The target here is the energy transducer TonB from Pseudomonadota, possibly only one domain of it: MRWLRQPNGDDYVRFYPQRAMERDQEGSATVECIVDANGRLSCTIISEDPPGWGFGEATLRIARQFQVAPQTSDGRPTQGGRIRRTIRWQLQ
The binder is a nanobody, and this is the sequence everything started from: EVQLVESGGGLVQPGGSLRLSCAASGRTDSLNYMAWFRQAPGQEREFVAGISVSRGGTLYADSVRGRFTNSRDNSKNTLYLQMNSLRAEDTAVYYCAAAGPNGLAIDSFADLYDYWGQGTLVTVSS

Predicted starting complex, target first:
């Protein structure tokens, strides 16, 4: 899939949930996304582990940094494509 | 740069086990994350398991949690995937992947990984 926009390392730092960072809490979240007509991802939270620390919302924020080209390299539309994505948030 | 070479694939019966290896060479000291992906014929590449090089934290796809274990031997720059209780749906080419700094996260999205191995075939069939 061709990408017009992708997150960078700074995005993972700035979207790390603040309370989790202050408490040295790590966690993970899964989102499921559908590519819209503009190549943006429309996502919902499938799971968080542990819940209550904001990792789902952080993962949604990362997903919003992506923009997909409107066609694949062979000319097929990307709209309606489904992407399931899991992020483990960890402190270094 | 970084080169990744997988090994350990083969034919195994359902319920069996295999251990995959991924040897990393080159400028491996800049890697933060390594992962296994797999691709069955006619399907998209699917995340299997990831590991933080520095901290050892792990991430597993739901379909393999409890059956597969990702681990790394830093002295050999080698990533392992221990696959137990194998099922027919685990049949795929398994790829090792690696990424440099990604900030504070292991991400299951394949396009974020900079380096890829050539793949090793795992076939689970009676």
């Amino acid at each position: 899939m061709r990408w017009l926009r992708q997150p960078n390392g700074d995005d993972y730092v700035r979207f790390y949930p603040q309370r989790a960072m202050e408490r040295d809490q790590e966690g993970s979240a899964t989102v499921e996304c559908i590519v819209d007509a503009n190549g943006r991802l429309s996502c919902t939270i499938i799971s968080e582990d542990p819940p209550g620390w904001g990792f789902g919302e952080a993962t949604l924020r990362i997903a919003r940094q992506f923009q997909v080209a409107p066609q694949t390299s062979d000319g097929r539309p990307t709209q309606g494509g489904r992407i399931r994505r899991t992020i483990r948030w960890q402190l270094q | 740069e970084v080169q990744l070479v997988e090994s350990g694939g083969g034919l195994v019966q359902p319920g069996g086990s295999l251990r995959l290896s991924c040897a990393a060479s080159g400028r491996t000291d800049s890697l933060n994350y390594m992962a296994w992906f797999r691709q069955a014929p006619g399907q998209e590449r699917e995340f299997v398991a990831g590991i933080s090089v520095s901290r050892g934290g792990t991430l597993y796809a739901d379909s393999v949690r409890g059956r597969f274990t990702n681990s790394r031997d830093n002295s050999k720059n080698t990533l392992y995937l221990q696959m137990n209780s194998l099922r027919a749906e685990d049949t795929a080419v398994y790829y090792c992947a690696a990424a440099g700094p990604n900030g504070l996260a292991i991400d299951s999205f394949a396009d974020l990984y900079d380096y890829w191995g050539q793949g090793t075939l795992v076939t689970v069939s009676s």

Numbering is sequential along each chain, not a standard antibody scheme. The site on the target is built around a strand, Arg84 to Trp89, that runs into the tail residues Gln90, Leu91 and Gln92. Beside it sit Tyr12 on a helix, and Trp3 and Phe66 in loops. In the starting model the nanobody's CDR3 lay along that strand, with backbone-to-backbone hydrogen bonds from Leu104, Ile106 and Ser108 to the target's Gln90, Arg88 and Thr86. CDR2 covered the tail, where Arg55 hydrogen-bonded to the backbone of Leu91 and Gln92. The target's Arg85 puts a positive charge in the middle of the site, and the binder's Asp107 paired with it.

All of this, structures and outcomes alike, was computed by a structure prediction model, and none of it has been tested in the lab.

The first mutant carried L104R and L112E, both in CDR3. It was predicted to be an improvement on the parent sequence. Leu104 had packed on the target's Val13 and Tyr16; Arg104 packed on Tyr12 and Val13 and kept the backbone hydrogen bond to Gln90. Leu112 had rested on Phe66, while Glu112 hydrogen-bonded to Tyr12 and formed a salt bridge with Arg85. A second acid near that arginine probably helped, though the pair was only tried together. Both substitutions were carried forward.

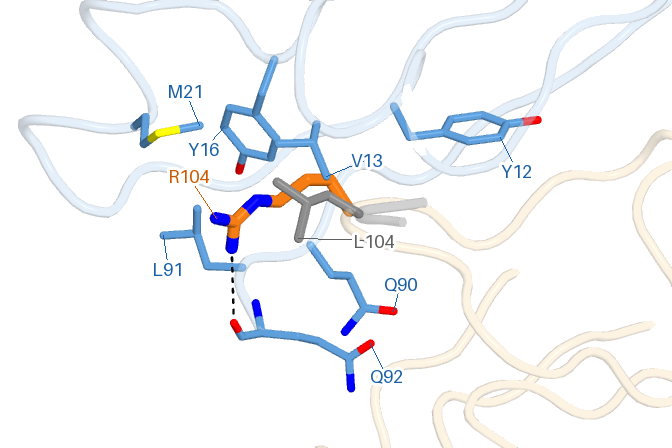
Close-up of L104R, with the old side chain gray, the new one orange and the target's residues, including Tyr12, Val13 and Gln90, blue. Each close-up shows one of several predicted models, with close polar atoms joined by dashes; the description keeps to bonds found in a majority of the models.

Next came R104W with D107Q. The predicted effect on affinity was strongly detrimental, so the parent sequence stayed. Before the change, Arg104 packed on the target's Tyr12 and Val13, and Asp107 held a salt bridge with Arg85 and a hydrogen bond to Tyr12. The model couldn't settle on a placement for the mutant, so there are no new contacts to read. Glutamine is uncharged and cannot replace the salt bridge, which may be part of the loss.

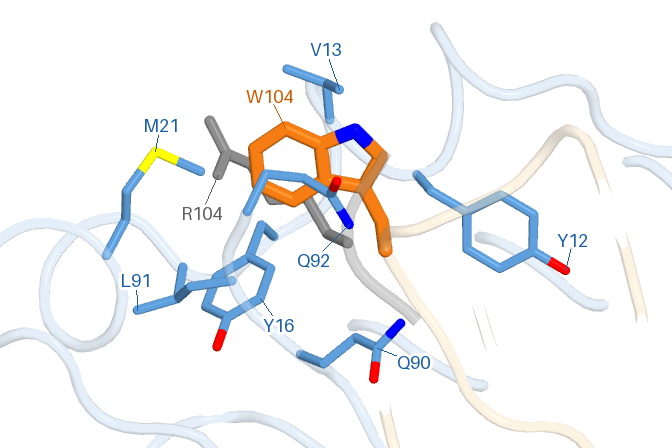
Close-up of R104W, with the target's Tyr12, Val13 and Gln90 among the residues drawn.

The next mutant paired N32S in CDR1 with S108T in CDR3. Between the two, the parent sequence was predicted to be the better binder. Asn32 had no steady contact, and Ser32 only grazed the target's Gln90. Thr108 kept every contact Ser108 had made with Thr86. Elsewhere, Asp107 lost its hydrogen bond to Tyr12 and Phe109 came off Phe66, while Glu112 moved onto Phe66. Those shifts may account for the drop, but they don't say which substitution caused it.

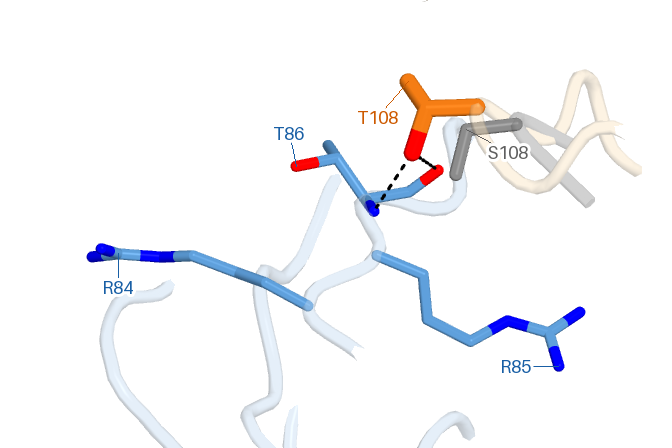
Close-up of S108T beside the target's Arg84, Arg85 and Thr86.

T58I and L59F, neighbors in CDR2, were then made together. This mutant was predicted to bind the target much more loosely, and it was dropped. In the parent sequence, Thr58 hydrogen-bonded through its backbone to the target's Arg88, and Leu59 packed on Thr86 and Arg88. No dependable pose came out for the mutant. Both new side chains are bulkier, so crowding is a reasonable guess, but the model doesn't show it.

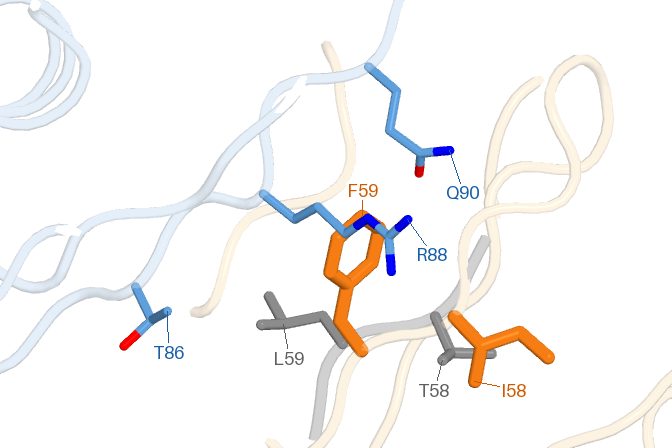
Close-up of T58I and L59F, with the variant laid onto the earlier design's pose near the target's Thr86, Arg88 and Gln90.

T58V came next, combined with G103P in CDR3. The prediction was a regression from the parent sequence. Val58 kept the backbone hydrogen bond to the target's Arg88. Gly103 had lightly touched Gln90 and Gln92, and Pro103 lightly touched Tyr12 instead. Those contacts don't explain the result. Proline is much stiffer than glycine, which may have suited this loop poorly.

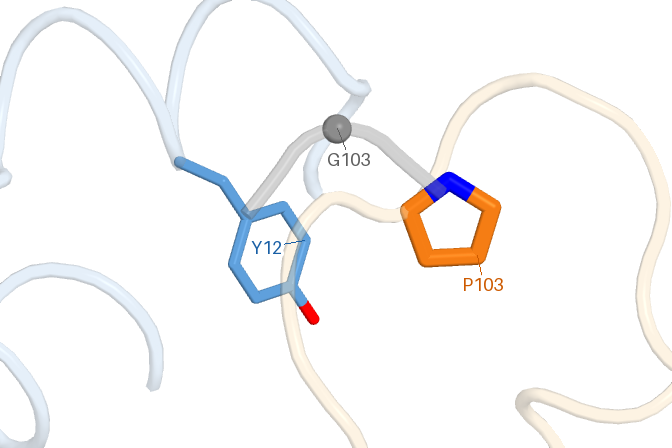
Close-up of G103P, with the old binder laid onto the new pose beside the target's Tyr12.

The next two substitutions, A99R and F109D, were both in CDR3. Their predicted effect on affinity was beneficial, and they were carried forward. Ala99 had no steady contact, and Arg99 made only a slight one with the target's Tyr12. Phe109 had packed on Trp3, Phe66, Ile83 and Arg85; Asp109 gave up most of that and formed a salt bridge with Arg85. Opposite charges meeting there may have outweighed the lost greasy contact. Binder residue Arg104 also gained a backbone hydrogen bond to Gln92, while Asp107 lost its hydrogen bond to Tyr12.

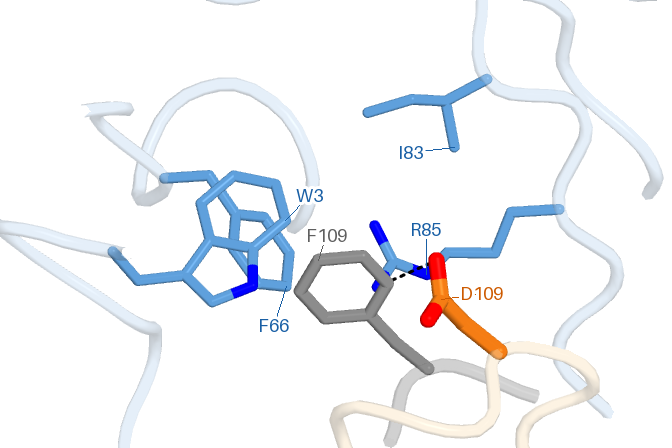
Close-up of F109D, with the target's Trp3, Phe66, Ile83 and Arg85.

G57L in CDR2 was then tried with S108M. Set against this mutant, the parent sequence was predicted to be the better binder by a wide margin. Gly57 had only brushed the target's Arg88 and Gln90, while Ser108 hydrogen-bonded to the backbone of Thr86 through its side chain as well as its own backbone. Methionine can't make that side-chain hydrogen bond, and both new residues are much larger. The mutant's pose was too uncertain to show more.

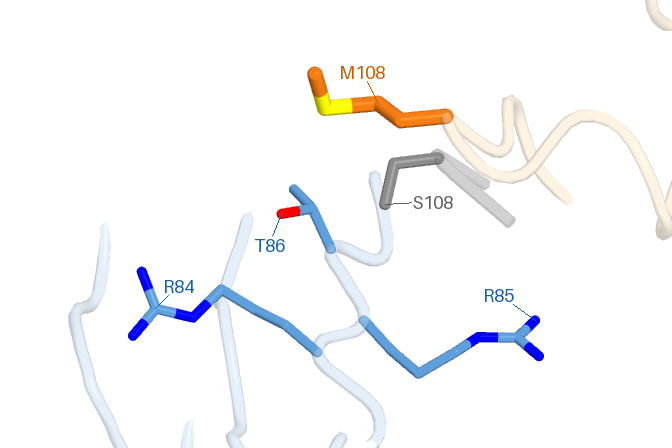
Close-up of S108M beside the target's Arg84, Arg85 and Thr86.

S108I followed, together with S52Q in CDR2. The mutant was predicted to bind far more loosely and was not kept. Ser52 had packed on the target's Gln90, and Ser108 was still making its hydrogen bonds to Thr86. Isoleucine also lacks a group for the side-chain hydrogen bond, which may have hurt. Again there was no reliable pose, and the two substitutions can't be separated.

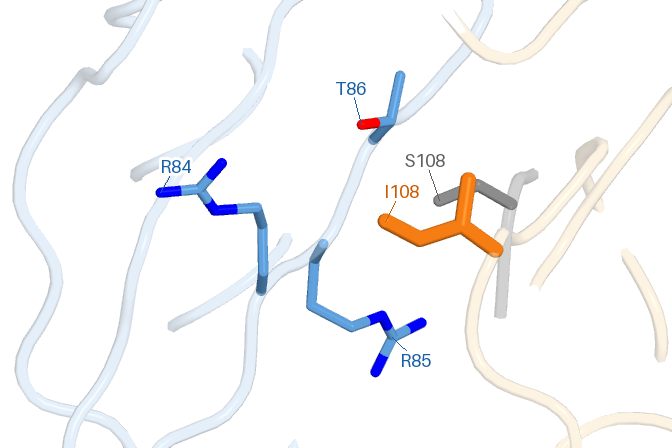
Close-up of S108I beside the target's Arg84, Arg85 and Thr86.

Two CDR3 arginines were changed next, as R99Y and R104A. This was predicted to be a large regression from the parent sequence. Arg99 had made only that slight contact with the target's Tyr12. Arg104 was doing more, packing on Gly9, Tyr12 and Gln92 with a backbone hydrogen bond to Gln92. Alanine is too small to cover the same surface, a likely factor, although the mutant gave no trustworthy contacts.

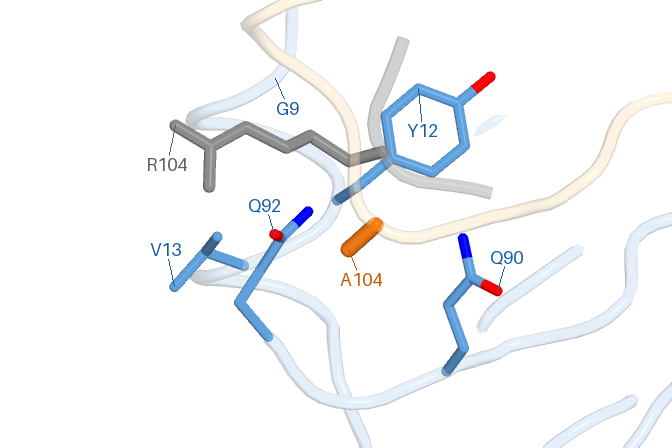
Close-up of R104A, with the target's Gly9, Tyr12 and Gln92 among the residues drawn.

R104Q was then paired with D111L. The predicted effect on affinity was heavily detrimental. Arg104 had the contacts just described, and Asp111 hydrogen-bonded to the target's Trp3 and to the backbone of Met1. Leucine can't form those side-chain hydrogen bonds, and glutamine lacks arginine's charge. Either could have mattered, but the model lost confidence in the pose, so the blame can't be divided.

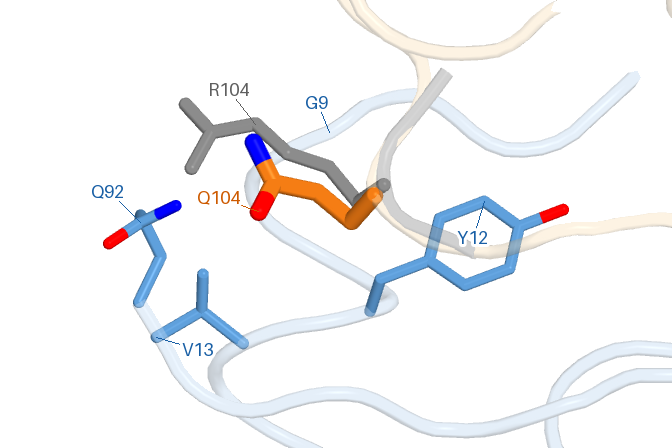
Close-up of R104Q, with the target's Gly9, Tyr12, Val13 and Gln92.

The next mutant had a single substitution, S52G in CDR2. With it in place, the parent sequence was predicted to be far outperformed, so Gly52 was carried forward. Ser52 had packed on the target's Gln90, and Gly52 scarcely reached it. The gain showed up nearby, where the binder's Arg55 formed a salt bridge with Asp24. A smaller residue at 52 may have left Arg55 freer to get there.

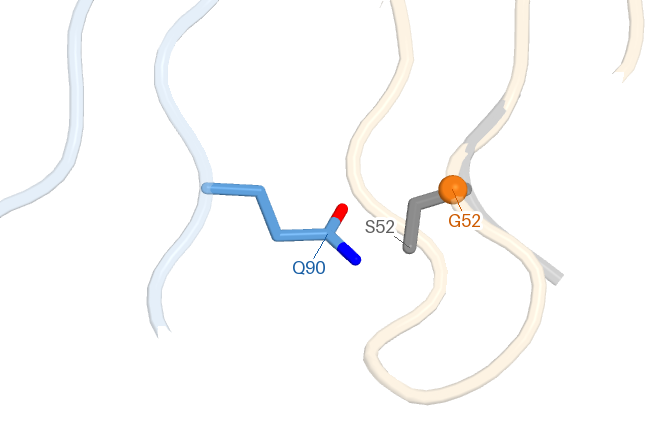
Close-up of S52G beside the target's Gln90.

G56R in CDR2 and E112D in CDR3 came next. The mutant was predicted to bind the target much more loosely. Gly56 had made only a faint contact with the target's Gln90. Glu112 was hydrogen-bonding to Gln6, packing on Phe66 and holding a salt bridge with Arg85. Aspartate keeps the charge but is shorter, so it may not have reached as well. Arginine at 56 is also a big addition, and without a firm pose neither can be singled out.

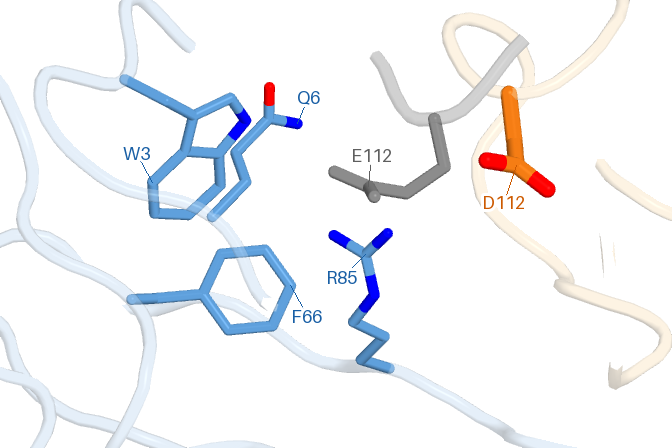
Close-up of E112D, with the target's Trp3, Gln6, Phe66 and Arg85.

R55S was tried alone. It was predicted to be a severe regression from the parent sequence. Arg55 had formed salt bridges with the target's Asp24 and Glu26 and packed on Gln90 and Leu91. Ser55 kept just a hydrogen bond to Gln90. Losing the positive charge opposite two acids is the likely reason, and here no second substitution muddies the picture.

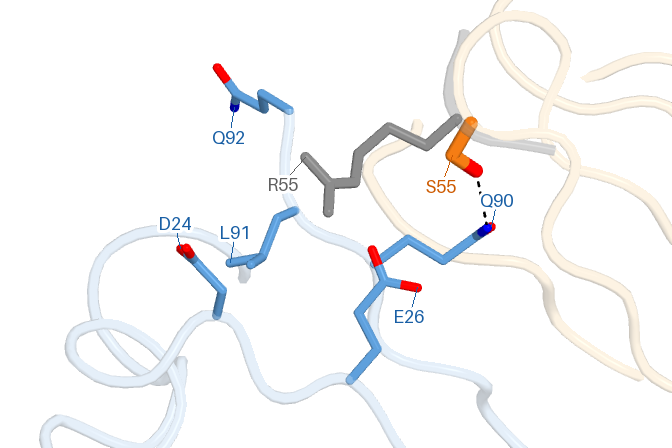
Close-up of R55S, with the target's Asp24, Glu26, Gln90, Leu91 and Gln92.

R55N was then combined with D111I. The predicted effect on affinity was again strongly detrimental. Asparagine is polar but uncharged, so it can't form the salt bridges to the target's Asp24 and Glu26. Isoleucine can't replace the hydrogen bonds Asp111 made to Trp3 and the backbone of Met1. The pose was unreliable, and the two losses can't be weighed separately.

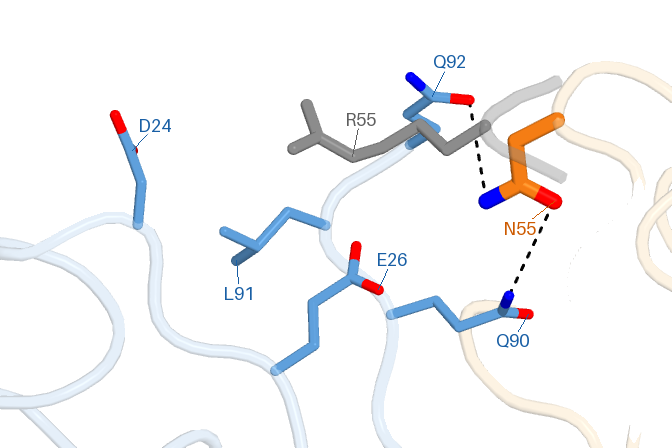
Close-up of R55N, with the target's Asp24, Glu26, Gln90, Leu91 and Gln92.

Y33T in CDR1 and G103I in CDR3 were made together. With both in place, the parent sequence was predicted to be outperformed, and they were carried forward. Tyr33 had packed on the target's Gln90 and hydrogen-bonded to Gln92; Thr33 hydrogen-bonded to Gln90. Gly103 had no steady contact, while Ile103 packed on Asn8 and Tyr12. That added greasy contact may have helped. Arg104 came off Gly9 and Tyr12 but regained its backbone-to-backbone hydrogen bond with Gln90.

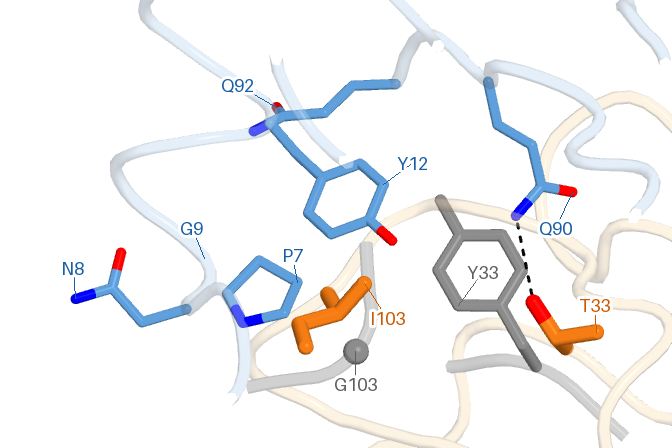
Close-up of Y33T and G103I, with the target's Asn8, Tyr12, Gln90 and Gln92 among the residues drawn.

L59V and I106F followed. This mutant was predicted to bind far more loosely than the parent sequence. Val59 still packed on the target's Arg88 but no longer on Thr86. Phe106 kept its backbone hydrogen bonds with Arg88 and added contact with Gln90. Meanwhile, the backbone hydrogen bonds from Gly52 to Gln90 and from Thr58 to Arg88 disappeared, and Ile103 came off Asn8. The changes in side-chain size may have disturbed the fit, but which one did so is unclear.

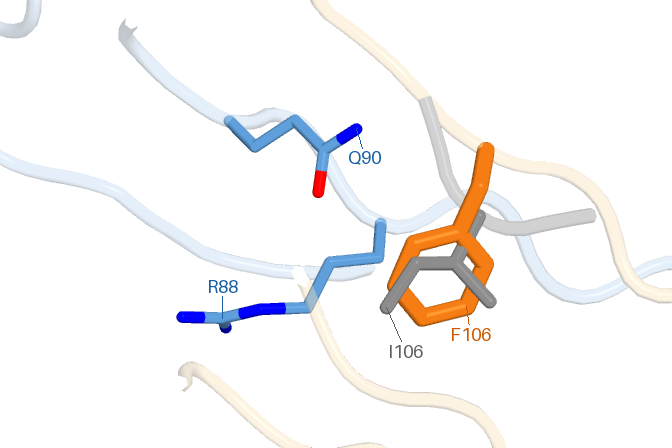
Close-up of I106F, with the target's Arg88 and Gln90.

R55L and D111Y were made together. The mutant was predicted to be a large regression from the parent sequence. Leu55 packed on the target's Gln92 but lost the salt bridges to Asp24 and Glu26. Tyr111 packed on Met1 and Arg2 and lost the hydrogen bonds to Trp3 and the backbone of Met1. An uncharged side chain facing two acids is a likely part of the problem.

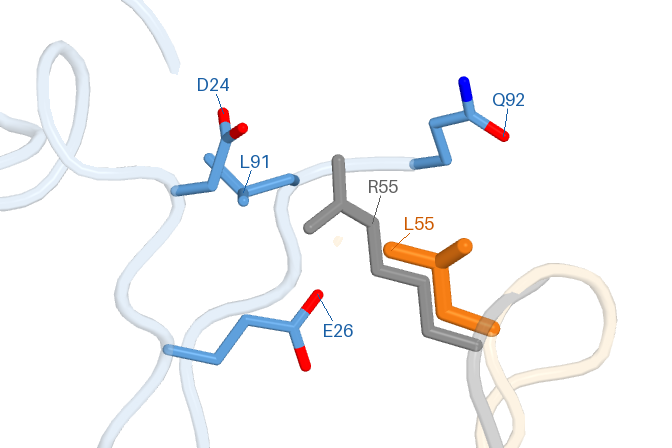
Close-up of R55L, with the target's Asp24, Glu26, Leu91 and Gln92.

The overall best was therefore the mutant that added Y33T and G103I, predicted to be far better than the starting sequence: EVQLVESGGGLVQPGGSLRLSCAASGRTDSLNTMAWFRQAPGQEREFVAGIGVSRGGTLYADSVRGRFTNSRDNSKNTLYLQMNSLRAEDTAVYYCAARGPNIRAIDSDADEYDYWGQGTLVTVSS
It differs from the start by Y33T, S52G, A99R, G103I, L104R, F109D and L112E.

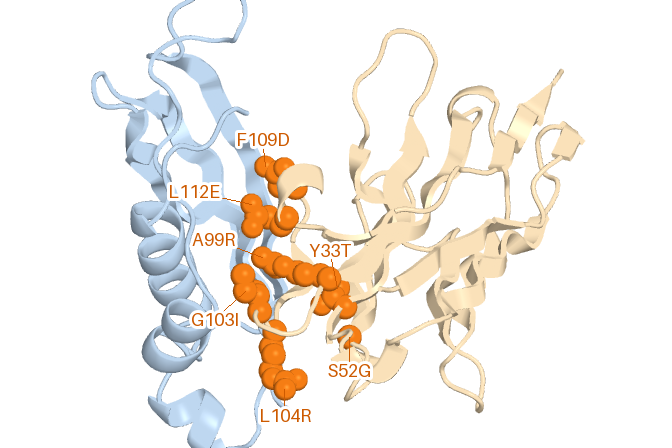
The whole final complex, target pale blue and binder pale orange, with the side chains that differ from the start as orange spheres.

As for what this target wants, the predictions favor matching its charges first. Arg55 has the clearest support: serine alone was far worse, and asparagine and leucine also failed, though each came with a change at 111. It faces the target's Asp24 and Glu26, so keep it positive. Around the target's Arg85, the predictions favor acids at 107, 109 and 112, with glutamate at 112, though each was only tested alongside another change.

Along the strand, keep Ser108, which hydrogen-bonds to the backbone of Thr86; threonine was worse and larger greasy residues far worse, always in pairs. Leu59 and Ile106 look best left alone, with the same caveat. Asp111 suits Trp3 and the backbone of Met1, and every uncharged replacement coincided with a large loss. Arg104 outlasted tryptophan, alanine and glutamine, again never tested singly.

Small is favored at 52, where glycine won on its own. Bulk at 56 or 57 is best avoided, though that evidence is paired too. At 103, isoleucine against Asn8 and Tyr12 came with a gain, and proline with a loss.